Researcher: A helix-borne phenylalanine sits amid the hydrophobic residues of this site. The target is the putative phosphatase C-terminal domain of a histone macro H2A1-like protein from Bacillota, and the binder is a nanobody, numbered sequentially rather than by an antibody scheme.

Target sequence: MDYKPSKTTALAFAFALELDVDETKDFIGRAGFALSHSSKFDVIVEYFLVNRNYDVFELNEVLFAFDQPLIGA

Starting nanobody: QVQLVESGGGLVQAGGSLRLSCAASGYTDSIIIVGWYRQAPGKERELVAGILLEGGLTYYADSVKGRFTISRDNAKNTVYLQMNSLKPEDTAVYYCAAQLEGGSGLDYWGQGTQVTVSS

A model of the two together, with the target as the first chain:
């Protein structure tokens, strides 16, 4: 069984490298993940990427406030 | 703390190859992400390649895709950047950077190694 990162791990990587929203979507898409407009988690993540806000502490505060999984888990 | 030291830079003719090394020391078990960046005179530092050490997920800038390969040697705490088909436009100081587990970004940087590609 080949190891594969979780979506949150792939996104943490994208944030660490400060990939823009298009680069992030392309990158996680290679691992089989997408950002959906019907998921609270994905909408919040995309908001941060569109605004080029790579502050993972701030992102996690927002994610926590909406009862979503945290980045870096 | 972690310390990063780049090596392997130098002068090479266009079309040639170089292999850069990023050797890590200190609390190296905590390193989760390593990135290679470069900065040419008068330009902003730019991402070249990155690797997520667990699982080996990699990223490459479009300008180096197909020519550069990032890899790691688990036994030596070293990440490599293999640079093939080098162009004068690749001339820059190359830096490696690392994120530790629990960190908020690439907080640790090496001092850089010069790569010069002559035509």
């Amino acid at each position: 069984m080949d190891y594969k990162p979780s979506k949150t791990t792939a996104l943490a990587f994208a944030f660490a490298l400060e990939l823009d929203v298009d680069e992030t979507k392309d990158f996680i898409g290679r691992a089989g993940f997408a950002l959906s407009h019907s998921s609270k988690f994905d909408v919040i993540v995309e908001y941060f990427l569109v605004n080029r806000n790579y502050d993972v502490f701030e992102l996690n505060e927002v994610l926590f406030a909406f009862d979503q999984p945290l980045i870096g888990a | 703390q972690v310390q990063l030291v780049e090596s392997g830079g130098g002068l090479v003719q266009a079309g040639g190859s170089l292999r850069l090394s990023c050797a890590a020391s200190g609390y190296t078990d905590s390193i989760i992400i390593v990135g290679w960046y470069r900065q040419a005179p008068g330009k902003e530092r730019e991402l070249v390649a990155g690797i997520l050490l667990e699982g080996g997920l990699t990223y490459y800038a479009d300008s180096v895709k197909g020519r550069f390969t990032i890899s790691r040697d688990n036994a030596k705490n070293t990440v490599y950047l293999q640079m093939n088909s080098l162009k004068p436009e690749d001339t820059a100081v190359y830096y490696c950077a690392a994120q530790l587990e629990g960190g908020s970004g690439l907080d640790y940087w090496g001092q850089g190694t010069q790569v010069t590609v002559s035509s």

Modeller: That phenylalanine is target F13, initially contacted by binder I33 in CDR1 and by L52 and L57 in CDR2. Binder Y59 covers target L17, L19 and F27, and framework L47 also meets L17. All structures and binding changes here are computed, not measured, and reflect how a model rates each variant's interface.

Researcher: In binder CDR2, G50 grazes target F13 and L17, and G55 grazes target Y3. Tell me if G50→Q with G55→L compromises binding.

Modeller: Yes, predicted binding is severely compromised, and no reliable pose emerges. Glutamine may be too large and polar for the space beside F13 and L17, though the leucine could also be responsible.

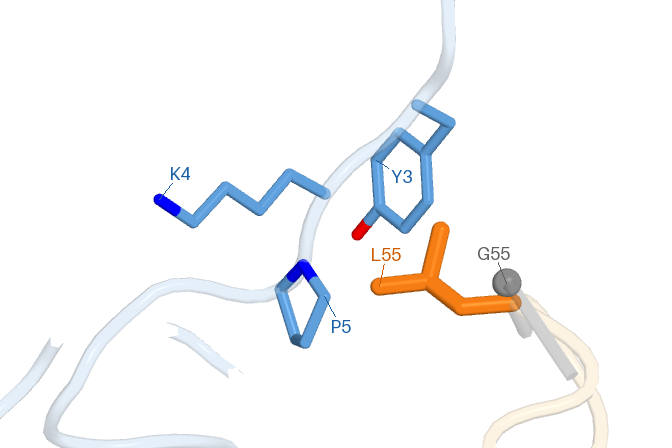
G55→L overlaid on the earlier pose near target Y3, K4 and P5, with the old side chain gray, the new one orange and target residues blue. These views use one predicted model apiece and draw its polar contacts as dashes; only those that persist from model to model count as bonds in the text.

Researcher: Binder I33 rests on target F13, and L57 on F13 and F27. Would the I33→L, L57→F variant bind weaker than the starting design, or stronger?

Modeller: Weaker, most likely. L33 adds target L17, but F57 trades F13 for A31, and binder Y59 loses L17. The larger ring may fit poorly between the target's phenylalanines, although neither edit is isolated.

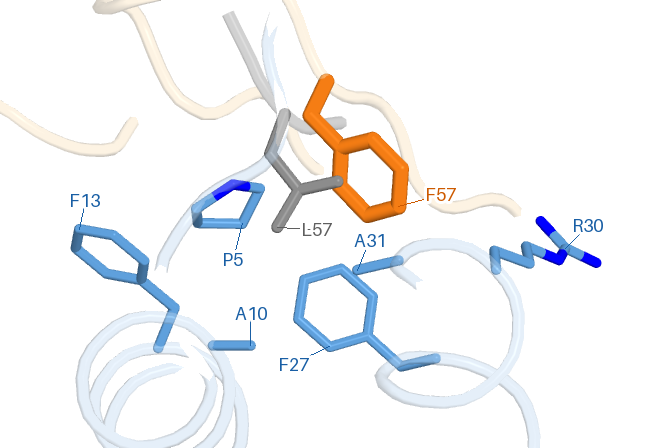
L57→F with target F13, F27, R30 and A31.

Researcher: I'm thinking about L52→W with S104→V. Binder L52 lies against target T9 and F13, while S104 in CDR3 skims Y54 and V56. Worth it?

Modeller: Not for binding; little change is expected. W52 keeps the same partners and V104 only brushes V56, so the added bulk seems to find nothing new to grip. We keep the starting design.

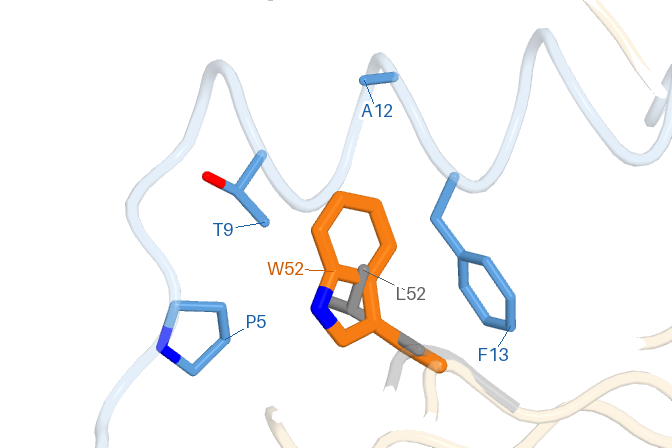
L52→W with target T9, A12 and F13.

Researcher: Binder Y59 spans target L17, L19 and F27, and G50 lies just within reach of F13 and L17. Could G50→T with Y59→I weaken the interaction?

Modeller: Yes, it likely weakens it greatly, and the model cannot place the binder with confidence. A branched threonine may crowd position 50, isoleucine may lack the tyrosine's reach, or both.

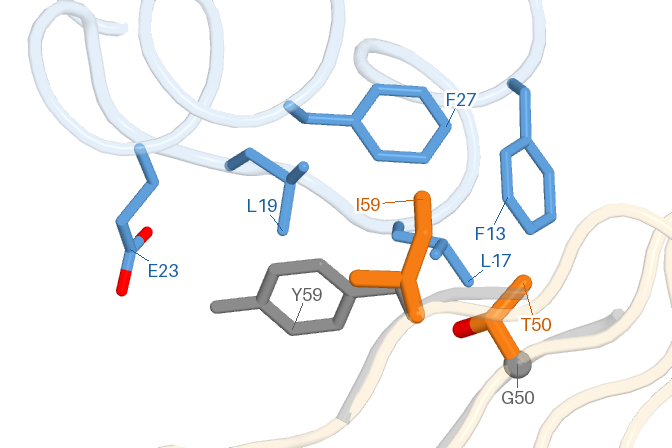
Y59→I and G50→T overlaid on the earlier pose, with target F13, L17, L19 and F27.

Researcher: Characterise the outcome of G50→A with G55→T, again replacing the glycines that graze target F13 and L17, and Y3, respectively.

Modeller: Improved binding is predicted, and this becomes the working design. The methyl of A50 settles against F13 and L17, while T55 still only grazes Y3. The gain could come from filling a small gap, from restraining CDR2, or from both.

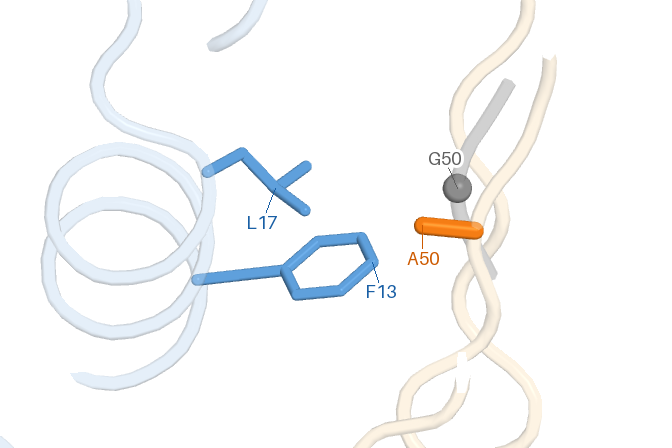
G50→A with target F13 and L17.

Researcher: Binder S104 now has no consistent target contact. Tell me if S104→N compromises binding.

Modeller: It doesn't; it is predicted to strengthen it, so N104 joins the working design. It hydrogen-bonds to target D55 and the backbone of V56, and leans against D55 and F57. The amide apparently supplies reach that serine lacks and hydrogen bonding that valine cannot offer.

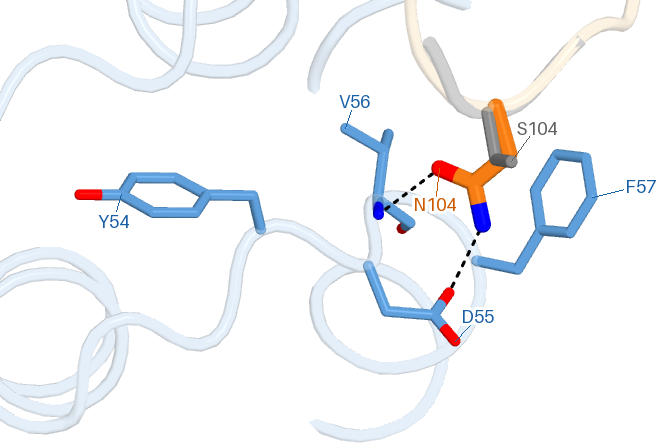
S104→N with target D55, V56 and F57.

Researcher: Binder A50 sits against target F13 and L17, and G105 in CDR3 brushes A16. Would A50→I with G105→L bind weaker or stronger?

Modeller: Much weaker, most likely, with no dependable pose. Isoleucine may overfill a space that accommodates a methyl, though leucine could also disturb CDR3.

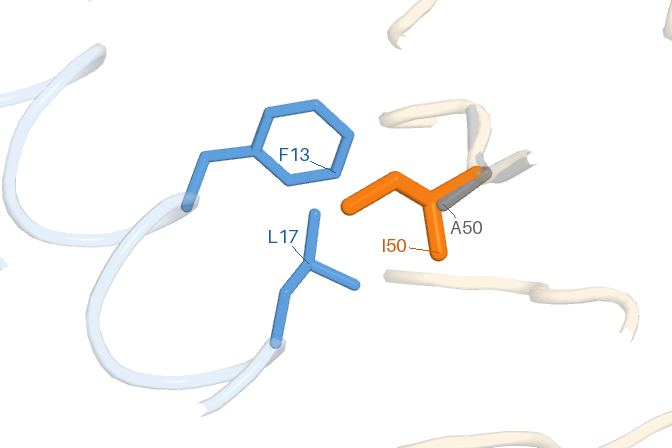
A50→I overlaid on the earlier pose, with target F13 and L17.

Researcher: What about T55→G alone, given that the binder's threonine hardly reaches target Y3? Worth it?

Modeller: Probably not; binding is predicted to fall. G55 grazes Y3 too, so the contacts don't explain the loss. Threonine may help by limiting the flexibility of CDR2, and it stays.

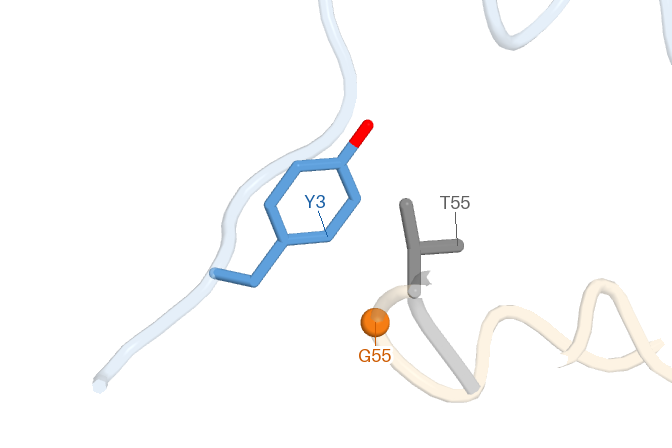
T55→G with target Y3.

Researcher: Binder G56 in CDR2 has no regular target partner, and G103 in CDR3 skims target F57. Could G56→P with G103→S weaken the interaction?

Modeller: Yes, it likely does. P56 gains target Y3 and binder L57 picks up A10, while S103 has no lasting contact. Added contacts evidently don't guarantee a gain; either glycine may permit a backbone shape that its replacement resists.

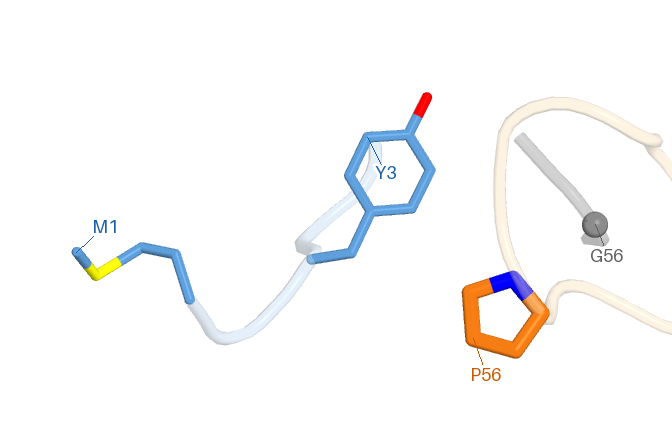
G56→P with target M1 and Y3.

Researcher: In the working design, binder Y59 covers target F13, L17, L19 and F27. Characterise the outcome of Y59→L.

Modeller: Impaired binding is predicted. L59 holds on to L19 and F27 but loses F13 and L17. Being hydrophobic seems insufficient here, since it probably takes the broad ring to bridge the patch.

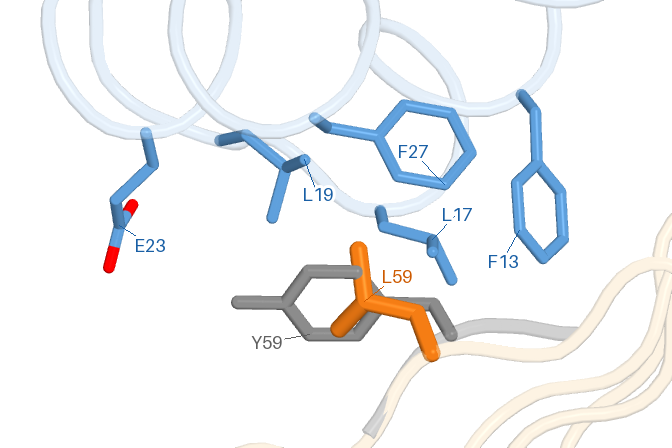
Y59→L with target F13, L17, L19 and F27.

Researcher: Binder A50 contacts target F13 and L17, and G102 in CDR3 lightly touches target F57. Tell me if A50→F with G102→N compromises binding.

Modeller: Yes, badly, according to the prediction, which settles on no trustworthy pose. Every variant so far with something larger than alanine at 50 fares this way. That suggests crowding, though each also carries a second edit.

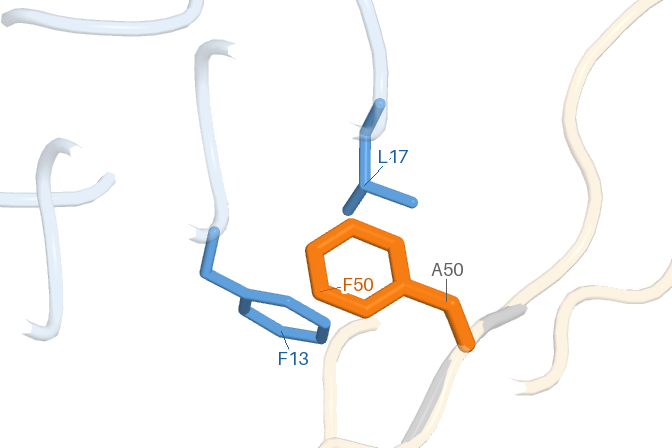
A50→F overlaid on the earlier pose, with target F13 and L17.

Researcher: Binder I51 in CDR2 just reaches target F13, while L57 nestles against P5, F13 and F27. Would I51→D with L57→R bind weaker or stronger?

Modeller: Far weaker, most likely, and the pose is unresolved. Arginine would bring charge into a hydrophobic patch, and aspartate replaces a residue that usually supports the nanobody's core. Either could be costly.

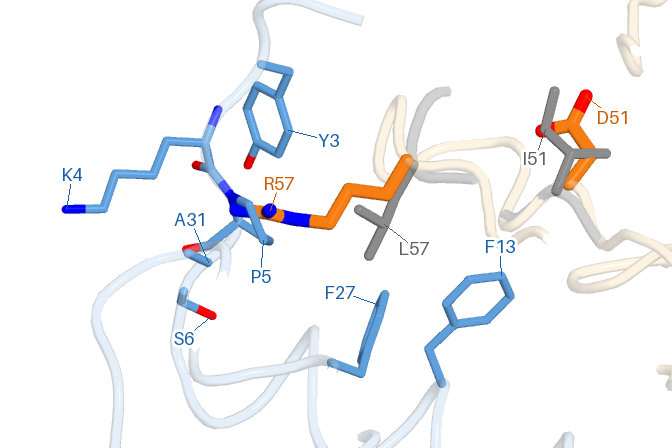
L57→R and I51→D overlaid on the earlier pose, with target P5, F13 and F27.

Researcher: I'm considering T55→G with N104→S. Binder T55 grazes target Y3, and N104 hydrogen-bonds to D55 and the V56 backbone while touching F57. Worth it?

Modeller: Probably not; a drop in binding is predicted. S104 loses those bonds and only skims F57, while G55 grazes target D2 and Y3. Binder L57 gains A10, but Y59 loses F13. This fits the earlier single edits, which favor both T55 and N104.

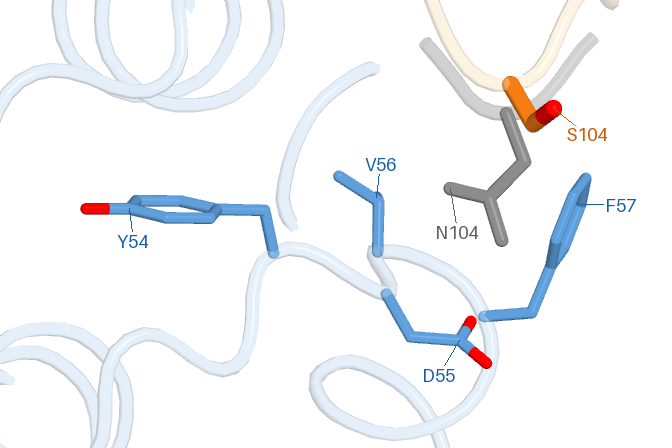
N104→S with target D55, V56 and F57.

Researcher: Binder A50 lies against target F13 and L17, and Q99 in CDR3 makes slight contact with A16. Could A50→G with Q99→K weaken the interaction?

Modeller: Unlikely; it is predicted to strengthen it, and both edits enter the working design. G50 has only glancing contact with F13 and L17, but K99 lies along target A73 and hydrogen-bonds to its backbone. Binder framework Y37 gains a hydrogen bond to the L17 backbone, and L106 in CDR3 meets A16. A73 ends the modelled chain, so its carboxylate may attract lysine. Glycine might also let the binder reseat, so the credit can't be divided.

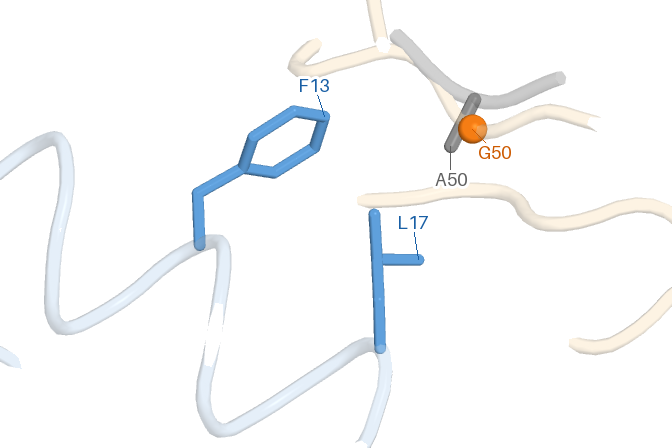
A50→G with target F13 and L17.

Researcher: Binder T55 now has no stable target contact, and K99 holds target A73. Characterise the outcome of T55→G with K99→F.

Modeller: Greatly impaired binding is predicted, with no credible pose. Phenylalanine cannot make lysine's hydrogen bond, but T55→G is unfavorable alone in an earlier design, so both may contribute.

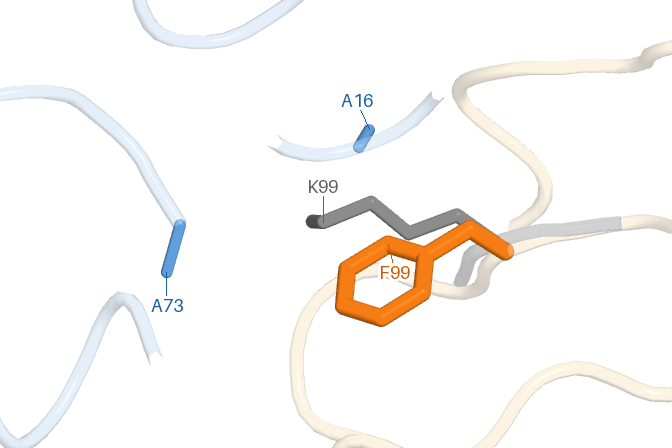
K99→F overlaid on the earlier pose, with target A16 and A73.

Researcher: Tell me if K99→V alone, replacing the binder residue bonded to target A73, compromises binding.

Modeller: Yes, the predicted loss is large. V99 has no contact with A73 and merely brushes A16, while binder Y59 loses L17 and L106 loses A16. A short, nonpolar side chain seems unable to anchor this edge, and packing elsewhere may loosen as a result.

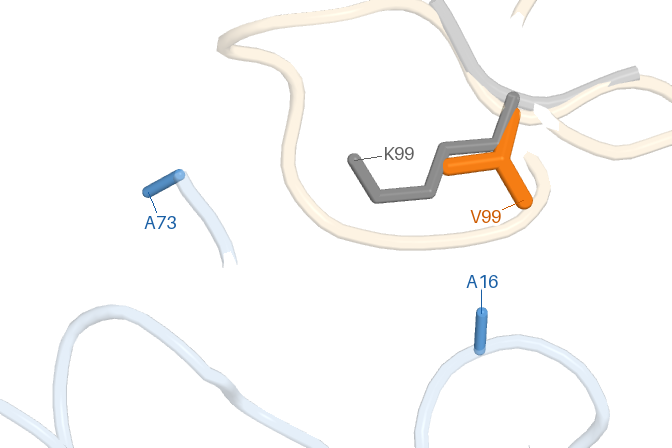
K99→V with target A16 and A73.

Researcher: And would K99→H, at that same contact with target A73, bind weaker or stronger?

Modeller: Much weaker, most likely. H99 rests on target A16 instead of A73, and binder Y59 again loses L17. Histidine can hydrogen-bond, but it is shorter and mostly uncharged, which suggests that lysine's reach, charge or both matter.

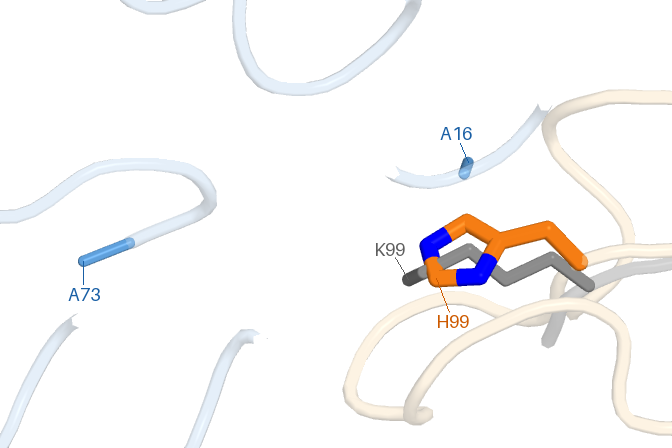
K99→H with target A16 and A73.

Researcher: Which design comes out best overall?

Modeller: The working design carrying G55→T, Q99→K and S104→N, with position 50 back at glycine. It is predicted to bind far better than the start, with a confidently modelled interface.

Final nanobody: QVQLVESGGGLVQAGGSLRLSCAASGYTDSIIIVGWYRQAPGKERELVAGILLETGLTYYADSVKGRFTISRDNAKNTVYLQMNSLKPEDTAVYYCAAKLEGGNGLDYWGQGTQVTVSS

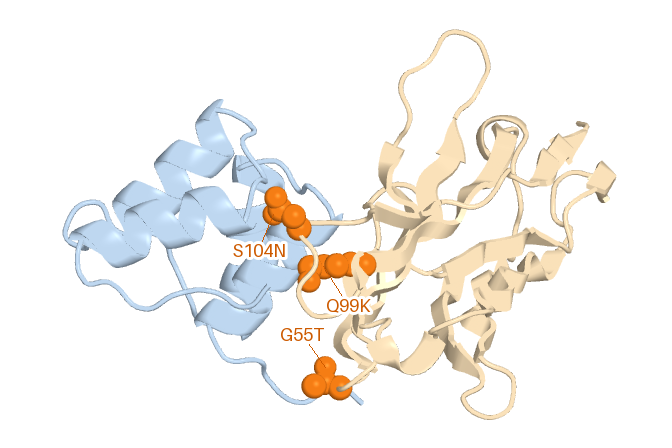
The final complex, with the target pale blue, the binder pale orange and side chains that differ from the start as orange spheres.

Researcher: So what does this target want from a binder?

Modeller: The predictions favor hydrophobic cover over target F13, L17, L19 and F27, supplied by binder I33, L47, L52, L57 and Y59. Position 59 does best with its aromatic ring, and the leucine at 57 is safest kept, while 52 appears to tolerate tryptophan. Position 50 should probably stay as small as glycine or alanine.

Around that patch, they favor polar anchors: a long, positive lysine at binder 99 for target A73, and asparagine at 104 for D55 and the backbone of V56 and F57. The A73 anchor may change if the natural chain continues beyond it. Binder Y37 on the L17 backbone and L106 on A16 add support, and threonine is preferred to glycine at 55 despite lacking a steady contact.

They argue against shortening 59, 99 or 104. More tentatively, because the edits come in pairs, they also discourage bulk at 50, charge at 51 or 57, and replacing the glycines at 56, 102, 103 and 105.